# Editing a minibinder against archaeal ribosomal protein eL8

The target was the archaeal large ribosomal subunit protein eL8.

Target sequence: MTPELSFFVKFKTPPELANATIEIVKMARETGKIRKGVNEVIKSIERGQAKLVVIAENVDPPEIVAFLPALCEEKKIPYIYVPKKEDLGRAAGLEVSASSVSIIDVGEAKTYFEEILKQLETIKRQVSVK

Starting binder sequence: GRVLSEEMRREILEFARRMWRVLKRQGFTIEQFRRLFMIYLEVVYGPDPDYEEMIEEFEEILDELEAEDAQ

Folding the sequences together gives this model.
Amino acid sequence: MTPELSFFVKFKTPPELANATIEIVKMARETGKIRKGVNEVIKSIERGQAKLVVIAENVDPPEIVAFLPALCEEKKIPYIYVPKKEDLGRAAGLEVSASSVSIIDVGEAKTYFEEILKQLETIKRQVSVK
Amino acid sequence: GRVLSEEMRREILEFARRMWRVLKRQGFTIEQFRRLFMIYLEVVYGPDPDYEEMIEEFEEILDELEAEDAQ
């Protein structure tokens, strides 16, 4: 049974884009800089360090993670979703799942990062035009 | 923790008002907002005993505005 999108998922991320996002998290971890866990992600947003915030869709209960989309919109930080916290945790180099990750320095992932942001803008424009 | 100036207090309350507008439309209750905003304040500014008073003040203002909207 596939669960419906959680209420904090403001837009649907195509599977290809979610997979690309997982890959740039791995690349940024290896050649750049990331923050892992919701408290560190919040700090990186507030400090203006976050270039992209990645949020897992399958967090239940979602409480503090649900705050992230609104915070990102307020601070004008791009954010995107991936389906599973387990995949996000693995990409971030953790032995446990991760509800969110922020990319601070894209490292060698710059081209991929720019492509992801371009596609993200297209998706957000489609959602905003109701 | 940090000592909150009057300027910081004002900025925090304005931010809380903006965040509540967004989160209320997403189905949050005021109680959920209180918990999440307290966590946010502790993460960003560190623990401070004044946060509870600030949030209570904010909730009273929001309750008043919501009562006006219900008319």
């Amino acid at each position: 049974m596939t669960p419906e999108l959680s209420f904090f998922v403001k837009f649907k991320t195509p599977p290809e884009l979610a997979n690309a996002t997982i890959e740039i998290v791995k690349m940024a971890r290896e050649t750049g800089k990331i923050r892992k866990g919701v408290n560190e992600v919040i700090k990186s947003i507030e400090r203006g360090q976050a270039k992209l915030v990645v949020i897992a869709e399958n967090v239940d209960p979602p409480e503090i993670v649900a705050f992230l989309p609104a915070l990102c919109e307020e601070k004008k930080i791009p954010y995107i979703y991936v389906p599973k916290k387990e995949d996000l945790g693995r990409a971030a180099g953790l032995e446990v799942s991760a509800s969110s990750v922020s990319i601070i320095d894209v490292g060698e992932a710059k081209t991929y990062f720019e492509e992801i942001l371009k596609q993200l803008e297209t998706i957000k424009r489609q959602v905003s035009v109701k | 923790g940090r000592v909150l100036s009057e300027e910081m207090r004002r900025e925090i309350l304005e931010f809380a008002r903006r965040m509540w507008r967004v989160l209320k439309r997403q189905g949050f209750t005021i109680e959920q907002f209180r918990r999440l905003f307290m966590i946010y304040l502790e993460v960003v500014y560190g623990p401070d005993p004044d946060y509870e008073e600030m949030i209570e003040e904010f909730e009273e203002i929001l309750d008043e505005l919501e009562a006006e909207d219900a008319q």

All structures and binding effects described here were predicted by computation, not measured.

## R18H + Y40R + V43N

The R18H + Y40R + V43N design was predicted to bind less favorably than the starting binder. Originally, R18 formed a salt bridge with target E74, and V43 lay against target N39, I42 and K43. Y40 touched target I42, F67 and L71 and hydrogen-bonded to E46. The variant could not be placed reliably, and no single edit could be blamed.

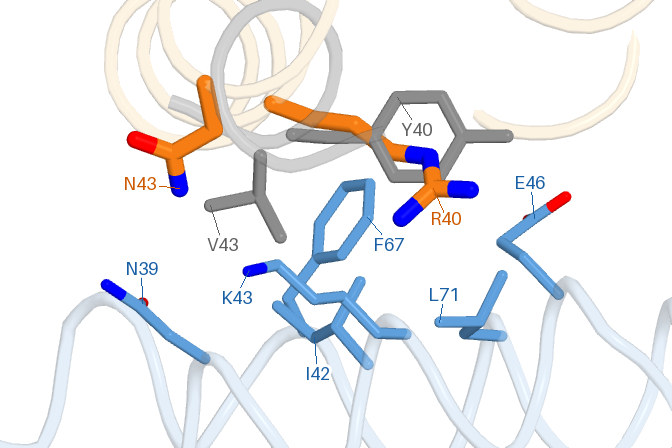
Y40R and V43N laid onto the earlier pose near target I42, K43, E46 and F67, with old side chains gray, new ones orange and target residues blue. The close-ups each come from a single predicted structure, whose polar contacts are dashed; only those that persist from model to model count as bonds in the text.

## V43L

With V43L in the binder, predicted affinity fell. Valine in helix 2 had fitted against target N39, I42 and K43, but the leucine design had no dependable binding position. Leucine is also hydrophobic but branches farther from the backbone, so shape may have mattered here.

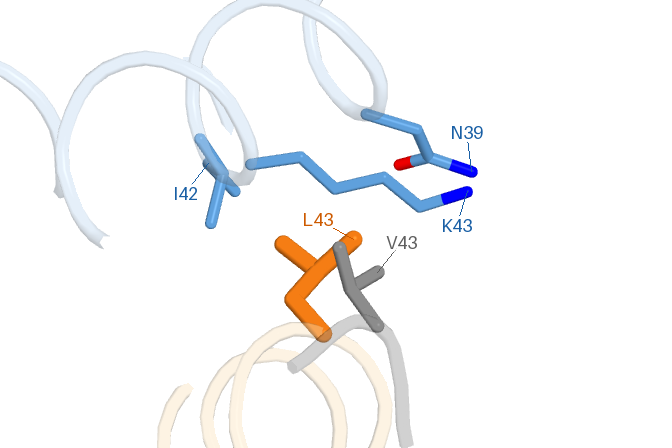
V43L laid onto the earlier pose beside target N39, I42 and K43.

## M19W

M19W weakened predicted binding. The flexible methionine in helix 1 had rested on a hydrophobic patch formed by target F67, A70 and L71. The new complex was uncertain, but a large, rigid ring plausibly did not fit that space.

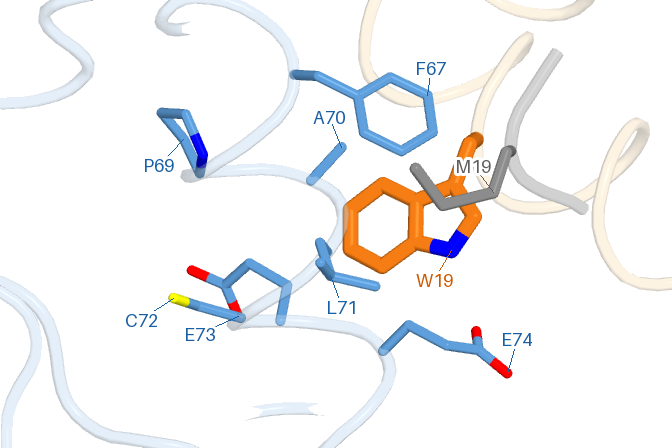
M19W laid onto the earlier pose near target F67, A70, L71 and E74.

## R35Q

The R35Q design was predicted to bind less favorably than the starting binder, still the best design so far. R35, in helix 2, had made no lasting target contact, and the variant's placement was unreliable. The contacts did not explain the result.

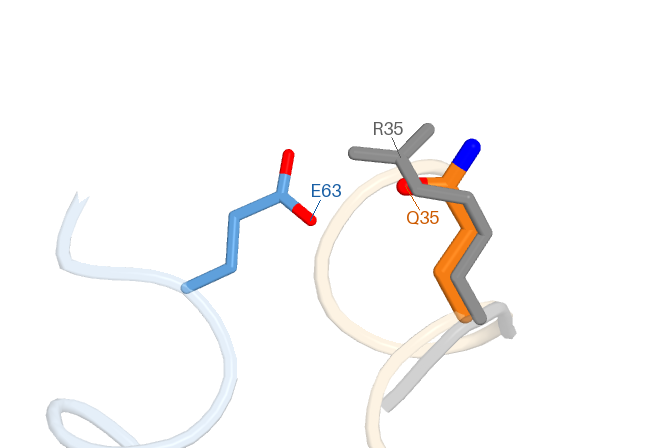
R35Q laid onto the earlier pose near target E63.

## V22K

When V22K was introduced, predicted affinity rose sharply. Valine in helix 1 had only grazed target A70. Lysine lay against A70 and E74 and formed a salt bridge with E74, while binder R18 and M19 also gained packing against that glutamate. Lysine probably suited the site because its long hydrocarbon stem could cover the surface while its positive tip reached the acid. This became the best design so far, and V22K was carried forward.

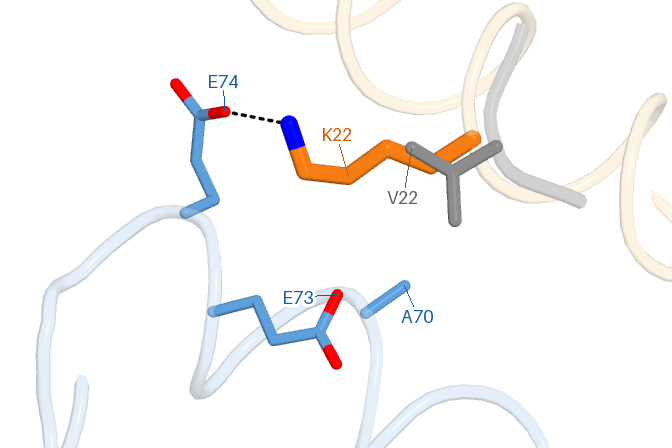
V22K beside target A70, E73 and E74.

## E64T

E64T left predicted binding about level with the best design so far. Neither side chain at this helix 3 position held a contact with the target. A salt bridge between binder R35 and target E63 disappeared at no evident cost. The edit was not kept.

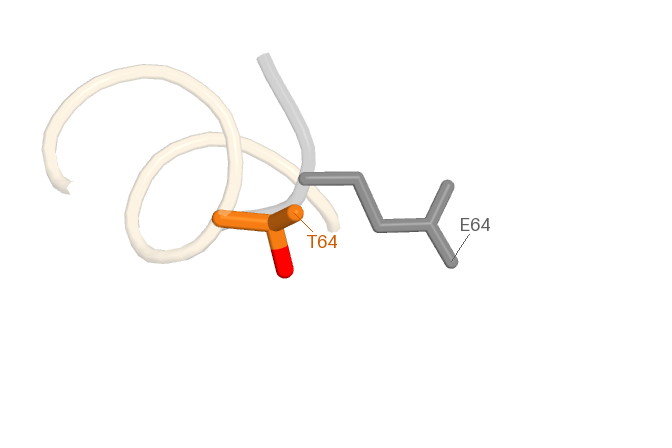
E64T, with no target residue close enough to be drawn.

## F15T + F28H + I39V

The F15T + F28H + I39V design was computed to bind far less favorably than the best design so far. F15 in helix 1 had covered target L71, E74 and K75, whereas threonine only brushed E74. In the binder's loop, H28 kept phenylalanine's contact with target F7 but lost A66. V39 still reached target I64. Elsewhere, binder Q26 gained a hydrogen bond to target K10, and the bridge from R35 to target E63 was lost. Reduced hydrophobic coverage at 15 and 28 was a likely cause, although neither edit was tested alone.

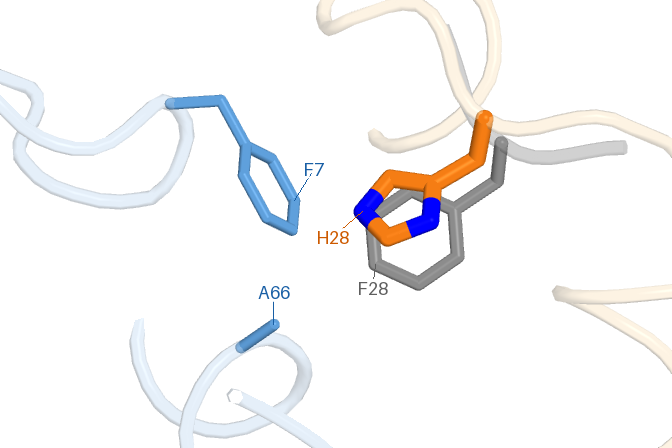
F28H beside target F7 and A66.

## R9S + L23M + V43I

With R9S + L23M + V43I in place, predicted affinity climbed greatly. Position 9 made no persistent target contact before or after. M23 met target F67 and A70, as leucine had, and I43 kept valine's partners, target N39, I42 and K43. Binder L36 lost a contact with target E63.

The contacts gave no clear reason for the gain. Flexible methionine may have fitted more closely, or isoleucine may have added bulk while keeping the branch near the backbone that valine has and leucine lacks. No edit could be credited individually, and all three were carried forward in the new best design so far.

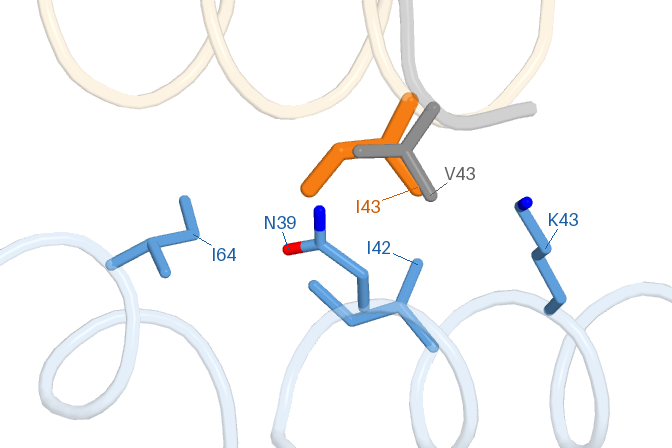
V43I beside target N39, I42, K43 and I64.

## R35E

Predicted binding held roughly steady with R35E. Neither arginine nor glutamate engaged the target consistently in this design. Tolerance of a charge reversal suggested that the earlier R35Q setback did not reflect a simple need for positive charge. R35 was retained.

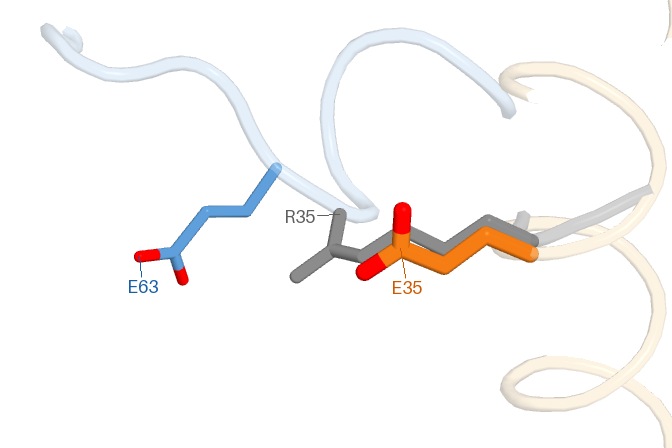
R35E near target E63.

## F15Y + R18K + Y40D

The F15Y + R18K + Y40D design was predicted to bind much less favorably than the best design so far. The edits altered F15's ring beside target L71, E74 and K75, shortened the residue bridging from 18 to target E74, and removed Y40's ring. No trustworthy arrangement emerged. An aspartate facing acidic target E46 and hydrophobic F67 was a plausible liability, but its effect was not isolated.

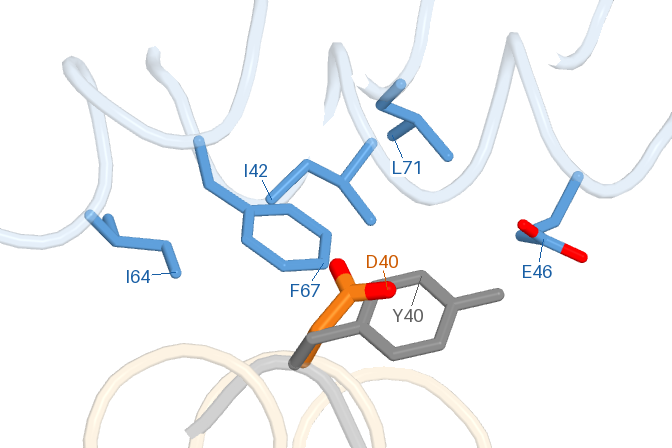
Y40D laid onto the earlier pose near target I42, E46, F67 and L71.

## L36Q

Putting L36Q into helix 2 lowered predicted affinity. Leucine had leaned on target I64, whereas glutamine touched target E63 instead, and binder I39 also lost contact with I64. The polar amide was probably a poor partner for that hydrophobic side chain.

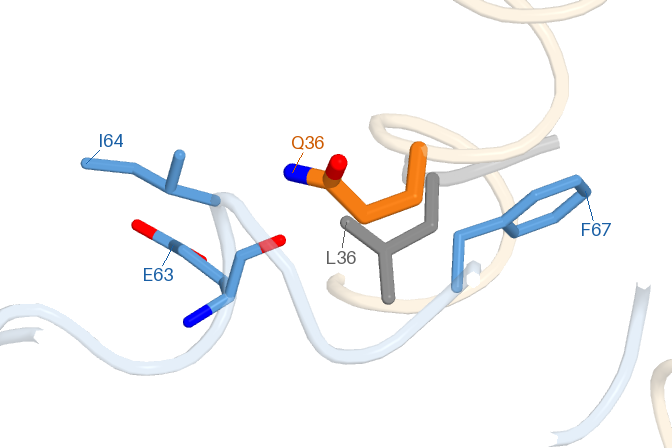
L36Q near target E63, I64 and F67.

## M23V

M23V made predicted binding deteriorate. Methionine in helix 1 had settled against target F67 and A70, which valine scarcely reached. A new contact between binder F33 and target F67 did not make up the loss. The site appeared to need the greater reach of methionine or leucine.

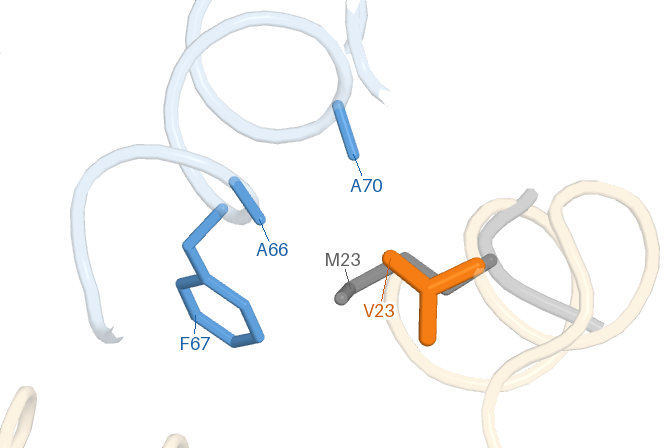
M23V near target A66, F67 and A70.

## M19Y

The modelled M19Y design bound far less favorably than the best design so far. M19 had nestled among target F67, A70, L71 and E74, and with tyrosine the binder's position became uncertain. Together with M19W, this suggested that the site accommodated a slender, flexible chain better than an aromatic ring.

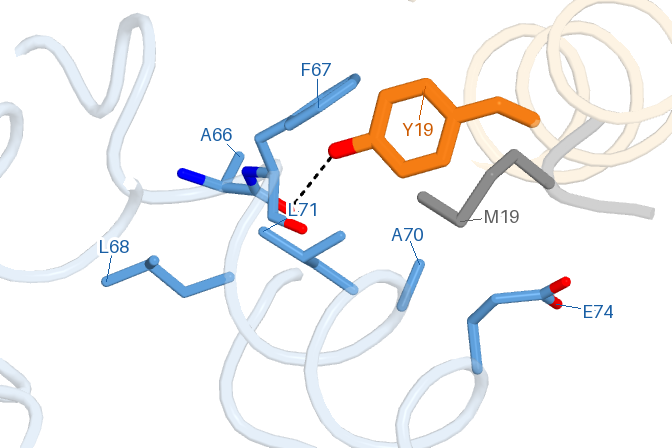
M19Y laid onto the earlier pose near target F67, A70, L71 and E74.

## R18I + L36I + I43P

With R18I + L36I + I43P, predicted affinity dropped steeply. R18 had paired with target E74, L36 had met target I64, and I43 had touched target N39, I42 and K43. The new contacts could not be established. Isoleucine cannot form a salt bridge and proline tends to disrupt helices, so either may have contributed, as may the altered shape at 36.

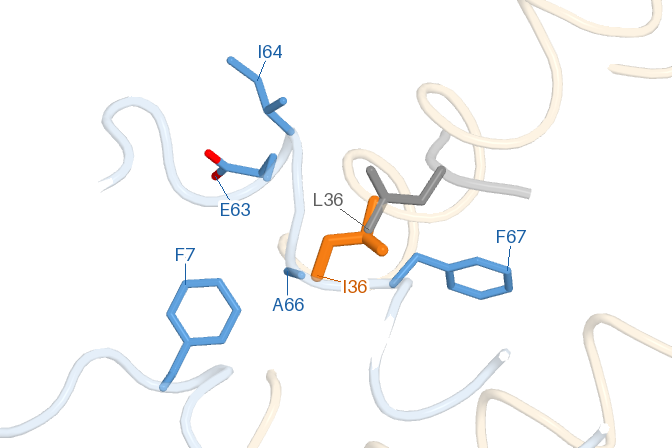
L36I near target E63, I64 and F67.

## I39A

I39A left predicted binding essentially unchanged. Isoleucine in helix 2 had rested on target I64, while alanine made only a glancing contact. That packing seemed dispensable, perhaps because L36 also covered I64. The edit was not kept.

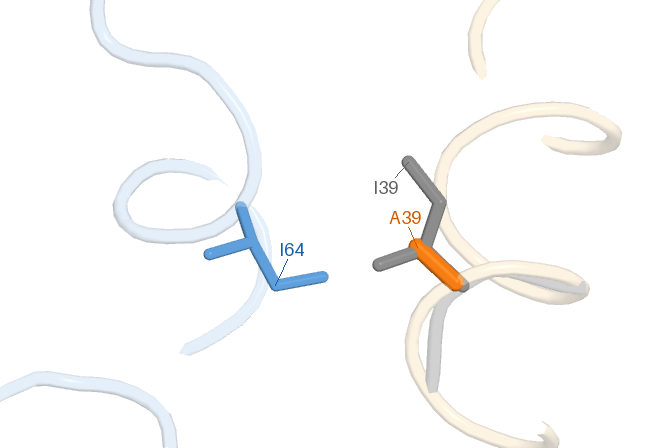
I39A beside target I64.

## Y40R

The Y40R design was computed to bind much less favorably than the best design so far. Tyrosine in helix 2 had combined packing against target I42, E46, F67 and L71 with a hydrogen bond to E46. Arginine could in principle pair with E46, but no reliable complex was obtained. The hydrophobic ring therefore seemed important, consistent with the earlier combinations that removed it.

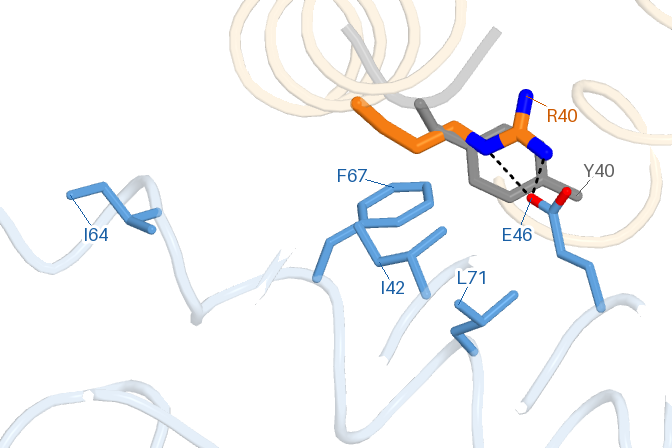
Y40R near target I42, E46, F67 and L71.

## Q26F + F37I + I43Y

When Q26F + F37I + I43Y entered the binder, predicted affinity fell sharply. F26 kept glutamine's contact with target K10 and added P69 and A70, while I37 still touched target F67. Y43 retained target N39 and I42 but lost K43. Binder L36 gained target F67, and Y40 lost its packing against target E46. The bulky tyrosine at 43 may have disturbed nearby Y40, though the edits were not separated. Added contacts evidently did not guarantee improvement.

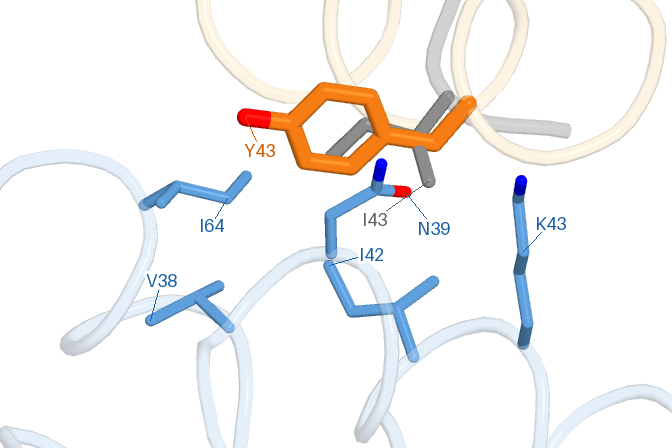
I43Y near target N39, I42, K43 and I64.

## F37L

Predicted binding stayed about the same with F37L. Leucine preserved phenylalanine's contact with target F67, suggesting that this helix 2 position did not require an aromatic ring. F37 was retained.

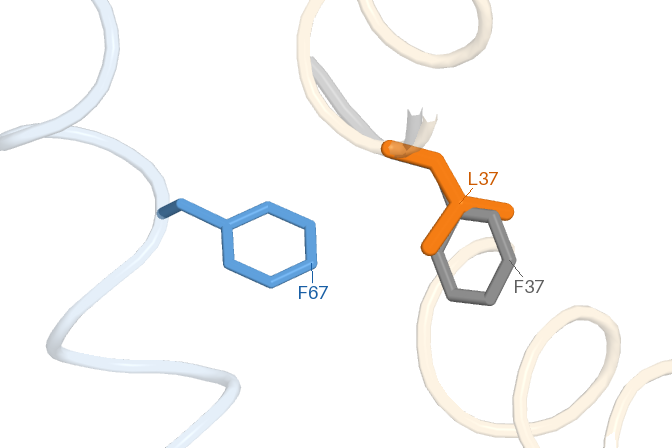
F37L beside target F67.

## The best design and what eL8 favors

The best design overall carried R9S + V22K + L23M + V43I. It had a confidently modelled interface and was predicted to bind far better than the starting binder.

Final binder sequence: GRVLSEEMSREILEFARRMWRKMKRQGFTIEQFRRLFMIYLEIVYGPDPDYEEMIEEFEEILDELEAEDAQ

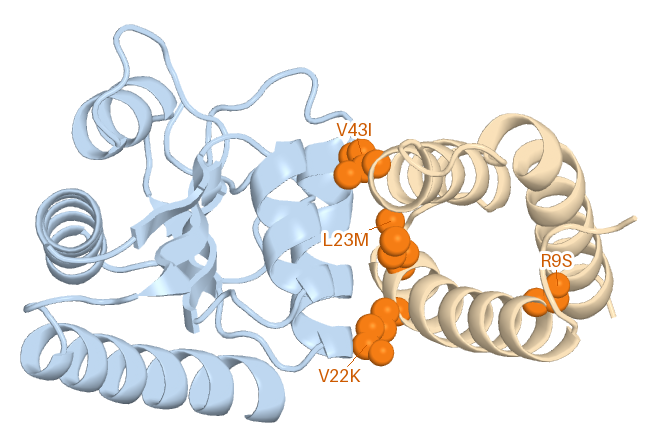
The final complex, with the target pale blue, the binder pale orange and side chains that differ from the start as orange spheres.

The predictions favored well-fitted hydrophobic side chains over target F67, A70 and L71: flexible methionine at binder position 19, a long chain such as methionine at 23, and tyrosine at 40, where it also hydrogen-bonded to target E46. They favored leucine at 36 against target I64, and isoleucine or valine at 43 against target N39, I42 and K43.

Beside that patch, they favored positive charge near target E74. Lysine at 22 gave the clearest single gain, joining R18 on that glutamate. R18, F15 and F28 appeared worth keeping, although they were changed only in combinations. Binder positions 37, 39 and 64 tolerated smaller side chains without benefit.

The predictions argued against aromatic rings at 19, valine at 23, glutamine at 36, charged replacements for Y40 and leucine at 43.